The binder covers a patch of the DOMON-like domain-containing protein from Acaryochloris where strands, loops and a little helix meet. The surface mixes aromatic and aliphatic side chains with many acidic ones, and one stretch offers backbone groups for pairing with a strand. Nothing here has been tested at the bench: all structures and effects on binding are a model's predictions.

Target sequence: MTAFSLQPFGDPHPDITITGTLEREGNQLAIAYTVSGHLDQVMIPSPSLPTRQFDLWEATCLEFFLGQPHQPHYWEFNLSPAGHWNVFHLEAYRQGLQEVEGITELPFHVHHQQTALTLSLTFDLNQIMVASPTLGVGICAVIQSHEQSLTYWALCHPGSEADFHRRDSFILGL

Starting minibinder, 63 residues: MRYEIIELFARKPEIYTLIAPEEKLDSKVRQLMRYAGGKLKVFKEDGEYFVDYNGELYKITAI

Predicted starting complex, target first:
Amino acid sequence: MTAFSLQPFGDPHPDITITGTLEREGNQLAIAYTVSGHLDQVMIPSPSLPTRQFDLWEATCLEFFLGQPHQPHYWEFNLSPAGHWNVFHLEAYRQGLQEVEGITELPFHVHHQQTALTLSLTFDLNQIMVASPTLGVGICAVIQSHEQSLTYWALCHPGSEADFHRRDSFILGL
Amino acid sequence: MRYEIIELFARKPEIYTLIAPEEKLDSKVRQLMRYAGGKLKVFKEDGEYFVDYNGELYKITAI
């Protein structure tokens, strides 16, 4: 089990902390996020009947990316606190974007309290890949303020812009 | 259909690609090309699709 903490890309940003845990058992990936602090500064979408959607990142959205060693392709997971989701495959850095159509549901748990939001997912890696001995993981979040502005949070921000797709930001091993 | 998004007026143009039906092109281009702090607009002019991203112009072509 690996603990993580996300860093905002610059200022201003809500007065919150985004932390969590990442682990793998065989082909089961488990990720959990905790958004804590001044949640009164953050817009968190209300629970809804889950659907696959685009543009989830235009509001508060928790995300992670999976890459395989020495391969240019990767996957992007978008998780809304409302229950909506998407999973994309990319052939290389911002190339060949397409939904992973074999995935028709992506259940996860969301618990919204006064000072904390938790989101947890267990995912069977066999749905997207043949078993791999290691994965590179990028972890990110988009946080919408109550004033509608967006801030971008990640394990690291290696470039001059917040760019979640950079392979050099997939710094956690799984 | 596979689409190519090519930066215009550049010596070494940036190129992005995606797979989408035409009716989802706007949403998928936005998903593909997003950067934090950037303004991205997909628009149609004279039957062709373009992207304006932070003042840089791109053309979308089916391939």

The binder's second strand pairs, through Thr17 and Ile19, with the backbone of target Gly96 and Leu97. Its first helix lies against target Phe54, Trp57 and Leu97, and the loop that follows reaches target Arg94, Tyr152 and Asp163. Each round makes one substitution in the working design, meaning the best design so far.

## Round 1: Leu32Tyr

The Leu32Tyr variant is predicted to bind far less avidly than the working design. Leu32, on the binder's helix, rests against target Arg94 and Leu97, and its backbone hydrogen-bonds to Arg94. With tyrosine, the model cannot place the binder reliably. The ring may be too large for this space, and leucine stays.

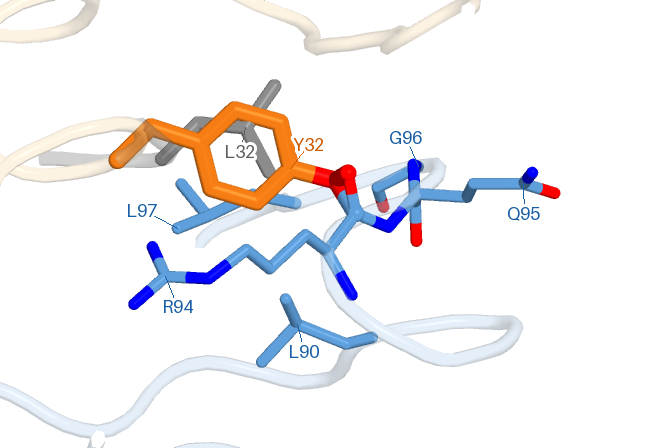
Leu32Tyr near target Leu90, Arg94 and Leu97, with the old side chain gray, the new one orange and target residues blue. Throughout, dashed lines are the polar contacts of just the one model drawn; the discussion ignores those that don't recur across predictions.

## Round 2: Lys24Ser

As for Lys24Ser, the binder ends up binding far worse in the model. This loop lysine only grazes target Phe54 and Glu99, yet the serine variant has no dependable bound arrangement. Such light contacts do not explain the loss, though a positive charge near an acidic surface may help. Lysine is kept.

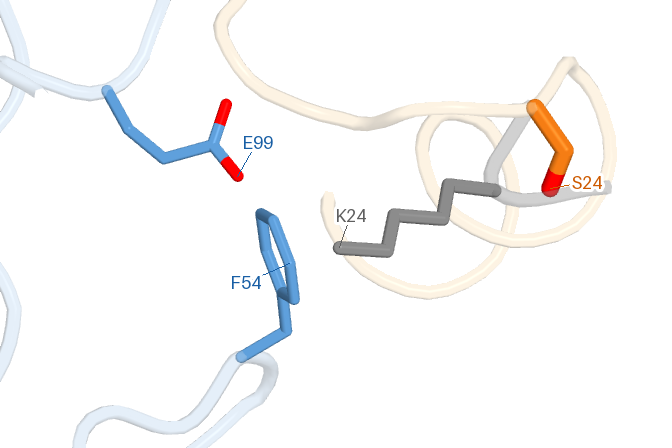
Lys24Ser, laid onto the earlier design's pose, beside target Phe54 and Glu99.

## Round 3: Leu18Tyr

Leu18Tyr, placed in the working design, seems strongly unfavorable to predicted binding. Leu18, on the pairing strand, brushes target Gly96 and Leu97. Tyrosine presses more fully against Leu97, but the salt bridges from binder Lys28 to target Glu99 and binder Arg30 to target Asp55 disappear. The ring perhaps shifts how the binder sits, and it is dropped.

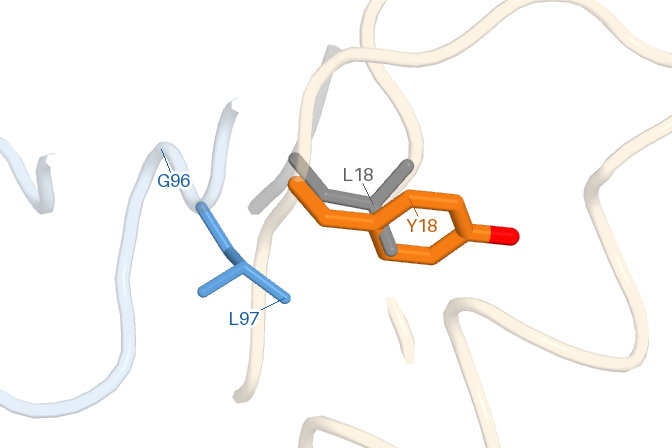
Leu18Tyr beside target Gly96 and Leu97.

## Round 4: Ser27Gly

The computed affinity conferred by Ser27Gly trails that of the working design. Ser27, in the helix, lies against target Phe54, whereas glycine only skims Phe54 and Asp55. Glycine removes the side chain and generally destabilizes helices, so either effect could contribute. Serine remains.

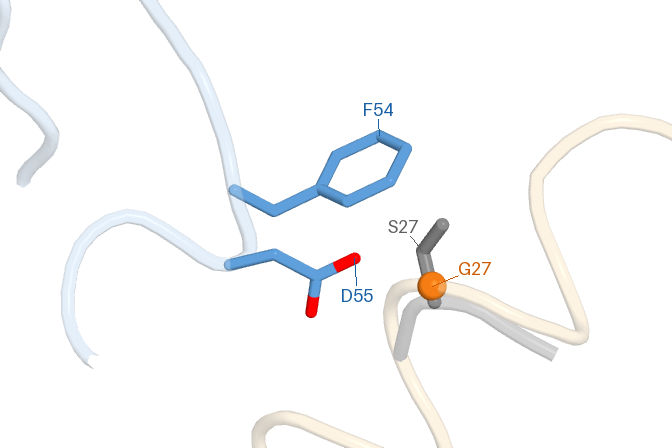
Ser27Gly near target Phe54 and Asp55.

## Round 5: Arg30Leu

The predicted outcome for Arg30Leu, compared with the working design, is a large loss. From the helix, Arg30 forms salt bridges with target Asp55 and Glu58. Leucine trades these for contact with target Trp57, and binder Arg34 loses its bridge to target Glu76. This acidic edge appears to prefer a positive side chain, and arginine stays.

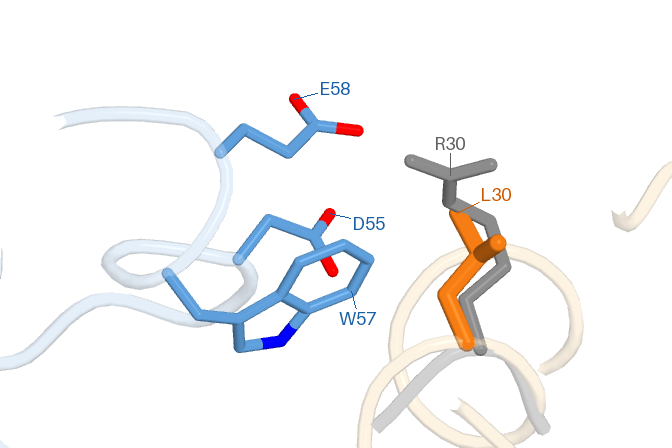
Arg30Leu with target Asp55, Trp57 and Glu58.

## Round 6: Arg2Val

The Arg2Val variant is expected to bind much less avidly than the working design. Arg2 links the binder's first strand to target Glu91 through a salt bridge. Valine, short and uncharged, makes no lasting contact with the target, which plausibly accounts for the drop. The starting sequence is still the working design.

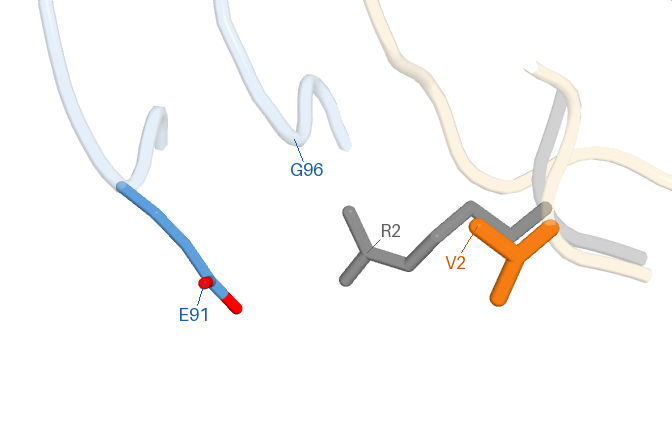
Arg2Val with target Glu91 and Gly96.

## Round 7: Lys28Ala

With Lys28Ala, the binder ends up with far better predicted binding. Lys28, in the helix, lies on target Phe54 and pairs with target Glu99. Alanine gives up the salt bridge but keeps the Phe54 contact. Meanwhile, binder Ser27 gains a hydrogen bond to target Asp55, and binder Thr17 a backbone hydrogen bond to target Gln95. A smaller side chain may let the helix settle more comfortably, outweighing the lost charge pair. Ala28 is carried forward.

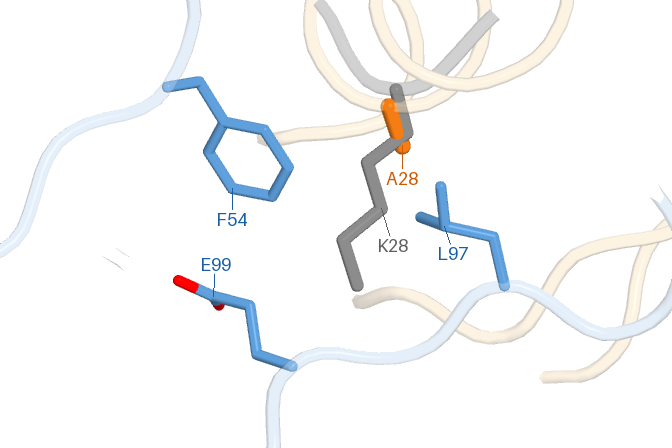
Lys28Ala among target Phe54, Leu97 and Glu99.

## Round 8: Gln31Tyr

It seems from the model that Gln31Tyr is highly unfavorable to binding. Gln31 reaches from the helix to hydrogen-bond with target Trp57, Glu76 and Asn78. Tyrosine contacts target Trp57, Leu97 and His165, but of those bonds keeps only the one to Glu76. Binder Lys24 also loses a salt bridge that the working design makes with target Glu99. An amide can donate and accept through separate atoms, an arrangement a bulky phenol probably cannot match. Glutamine stays.

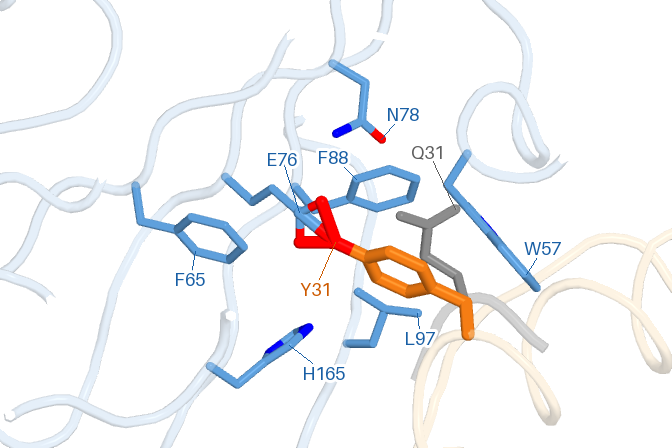
Gln31Tyr among target Trp57, Glu76, Asn78, Leu97 and His165.

## Round 9: Ala36Lys

The modelled affinity with Ala36Lys roughly equals that of the working design. Ala36, in the loop after the helix, nestles against target Tyr152 and Ala162. Lysine instead forms a salt bridge with target Glu161, while binder Arg34 loses its bridges to target Glu63 and Glu76 and its backbone bond to target Arg94. Gains and losses may cancel, and alanine is retained.

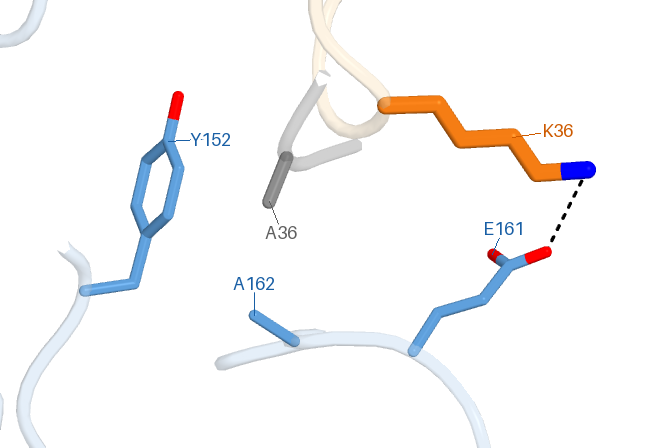
Ala36Lys near target Tyr152, Glu161 and Ala162.

## Round 10: Leu32Arg

Against the working design, the computed outcome for Leu32Arg is a heavy loss. Like leucine, arginine touches target Arg94 and Leu97, but it brings a positive charge close to that of Arg94. Binder Glu14 gains a salt bridge to Arg94, while the hydrogen bonds acquired in round 7 vanish. Repulsion may contribute, though excess size would explain both this result and the tyrosine one. The substitution is discarded.

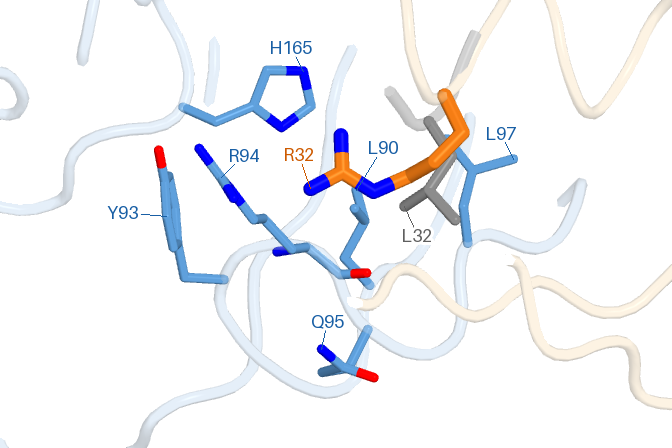
Leu32Arg near target Tyr93, Arg94 and Leu97.

## Round 11: Tyr35His

The Tyr35His variant is predicted to bind about as well as the working design. In the binder's loop, Tyr35 hydrogen-bonds with target Tyr93 and Arg94 and leans on Arg94 and Asp163. Histidine keeps Arg94 as a partner and adds a hydrogen bond to target Glu161, perhaps offsetting the salt bridges and backbone bond that binder Arg34 again loses. Tyrosine remains.

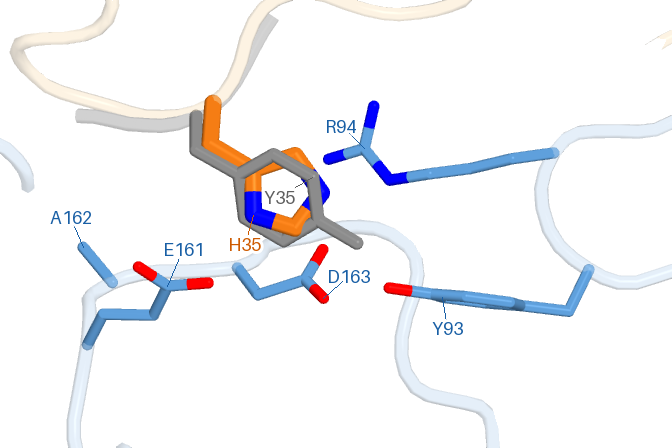
Tyr35His with target Tyr93, Arg94, Glu161 and Asp163.

## Round 12: Arg2Tyr

As for Arg2Tyr, modelled binding ends up worse. Tyrosine loses the salt bridge to target Glu91 and finds no stable replacement. Binder Arg34 also loses its bridges, but that happened without a net penalty in rounds 9 and 11. Taken with valine, this points to the missing positive charge at position 2, and arginine is kept.

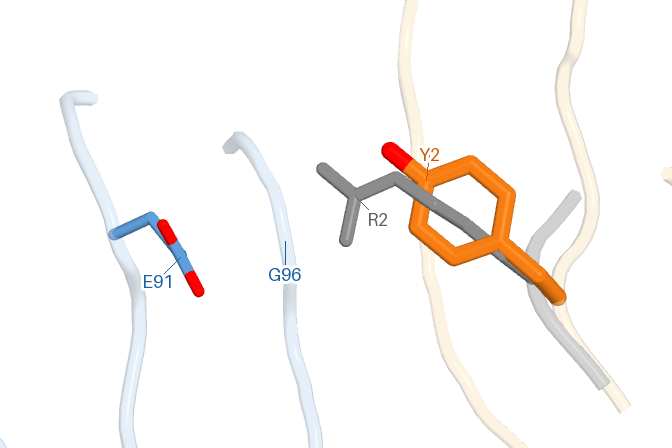
Arg2Tyr with target Glu91 and Gly96.

## Round 13: Leu32Val

Leu32Val, placed in the working design, appears favorable to predicted binding. Valine preserves leucine's contacts with target Arg94 and Leu97, including the backbone hydrogen bond, while binder Thr17 loses a backbone bond to target Gln95. The contacts alone do not explain the gain. Since both larger replacements fare badly, a reasonable inference is that the space suits a compact side chain. Val32 joins Ala28 in the working design.

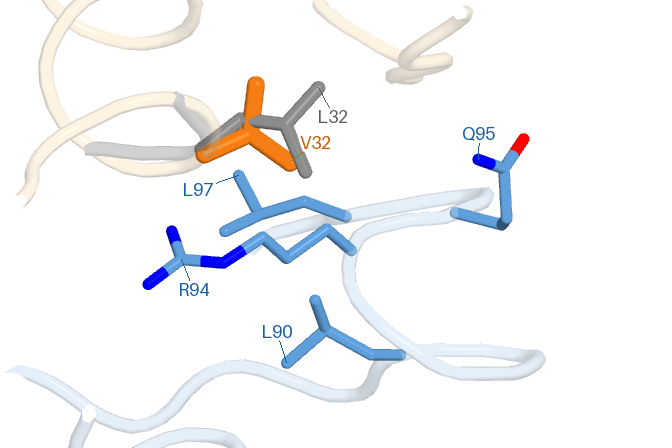
Leu32Val near target Leu90, Arg94 and Leu97.

## Round 14: Arg30Lys

The affinity expected from Arg30Lys about matches that of the working design. By now Arg30 rests on target Trp57 without its earlier salt bridges, and lysine does the same. Binder Gly37 gains a backbone bond to target Tyr152, while binder Arg34 and Tyr35 lose polar links to target Glu76 and Arg94, respectively. Set beside the leucine result, this suggests that a long, positive side chain suffices. Arginine stays.

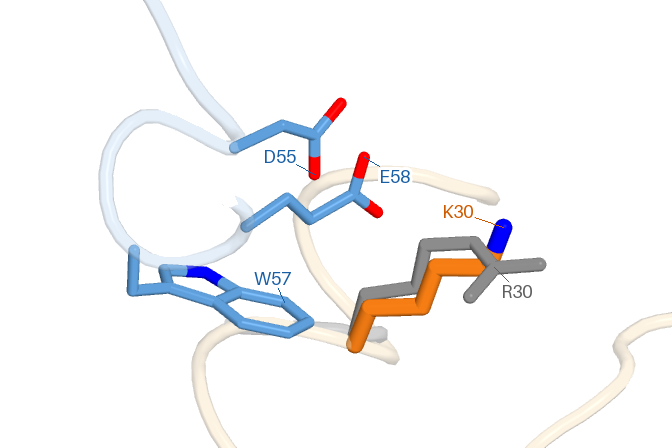
Arg30Lys beside target Asp55, Trp57 and Glu58.

## Round 15: Gln31Arg

The predicted outcome for Gln31Arg, relative to the working design, is a severe loss. Glutamine bonds to target Trp57, Glu76 and Asn78, whereas the arginine variant yields no trustworthy placement from which to read contacts. Nearby acidic residues might seem to invite arginine, but as with tyrosine, size and hydrogen-bond geometry probably matter more. Glutamine is retained.

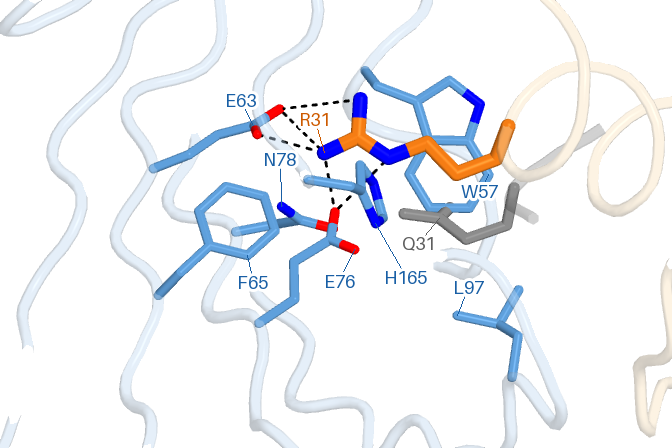
Gln31Arg among target Trp57, Glu63, Glu76 and Asn78.

## Round 16: Leu18Val

The Leu18Val variant is expected to bind about as avidly as the working design. Valine makes only glancing contact with target Leu97, where leucine sits against it. Binder Ile19 gains contact with target Gly96, and binder Ala28 loses contact with target Phe54. This strand position apparently tolerates a smaller side chain better than an aromatic ring. Leucine remains.

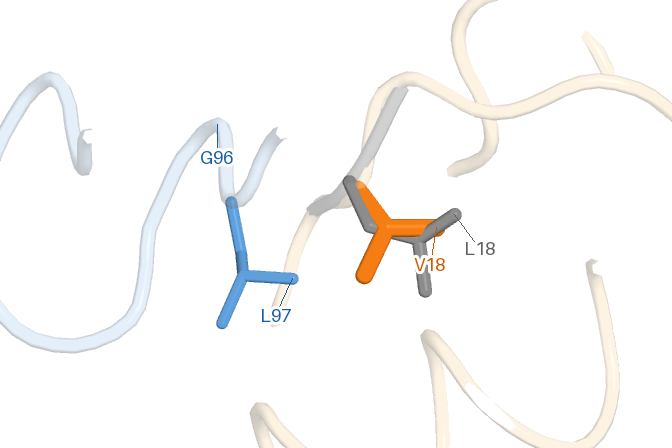
Leu18Val beside target Gly96 and Leu97.

## Round 17: Tyr35Gln

With Tyr35Gln, the binder ends up binding about as well as before in the model. Glutamine stays against target Asp163 and exchanges tyrosine's hydrogen bonds to target Tyr93 and Arg94 for one to Glu161. As with histidine, the surrounding loops seem to offer alternative polar partners. Tyrosine is kept.

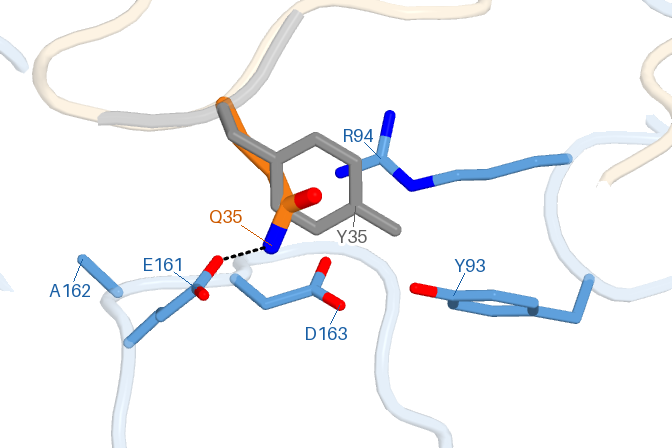
Tyr35Gln with target Tyr93, Arg94, Glu161 and Asp163.

## Round 18: Asp26Pro

It seems that Asp26Pro is inconsequential for predicted binding. Neither residue holds a contact with the target. Binder Arg30 regains its bridge to target Asp55, while binder Arg34 loses those to target Glu63 and Glu76. Proline often disrupts helices, but may be tolerated here because it falls near the start of one. The working design is unchanged.

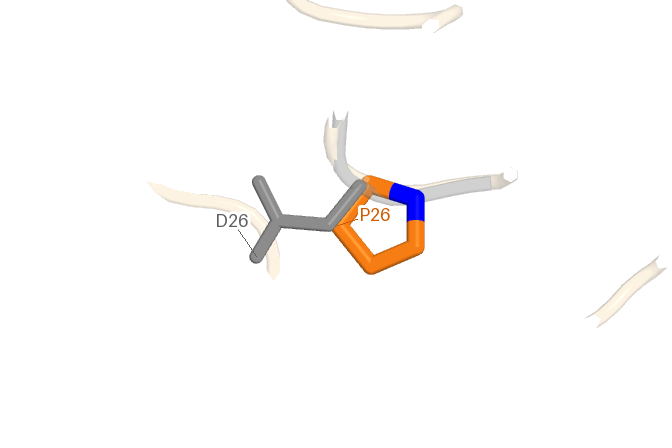
Asp26Pro, with no target residue close enough to be drawn.

## What the target asks of a binder

The best design overall is Lys28Ala + Leu32Val, predicted to bind far better than the start, with a confidently modelled interface.

Final sequence: MRYEIIELFARKPEIYTLIAPEEKLDSAVRQVMRYAGGKLKVFKEDGEYFVDYNGELYKITAI

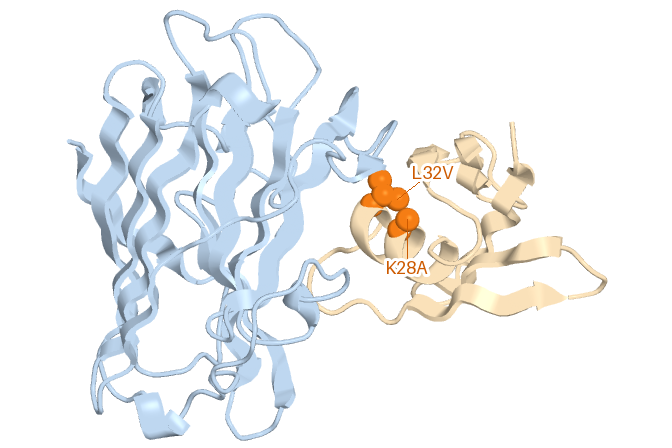
The final complex, with the target pale blue, the binder pale orange and the side chains changed by Lys28Ala + Leu32Val as orange spheres.

The predictions favor a binder that pairs a strand with target Gly96 and Leu97 and presents a glutamine at position 31 to target Trp57, Glu76 and Asn78. Around that glutamine, they favor compact helix side chains: serine at 27 and alanine at 28 against target Phe54, and valine at 32 against target Arg94 and Leu97.

Positive charge is favored at particular binder positions: arginine at 2 for target Glu91, lysine at 24 near target Glu99, and arginine or lysine at 30 over target Trp57. A salt bridge is no guarantee of benefit, however, since binder Lys28 is better replaced and the bridges of binder Arg34 can lapse without a net predicted cost. Position 35 accepts the polar alternatives tried, 36 accepts lysine, 18 valine and 26 proline.

The predictions argue against bulky replacements at binder positions 18, 31 and 32, glycine at 27, and uncharged residues at 2, 24 and 30.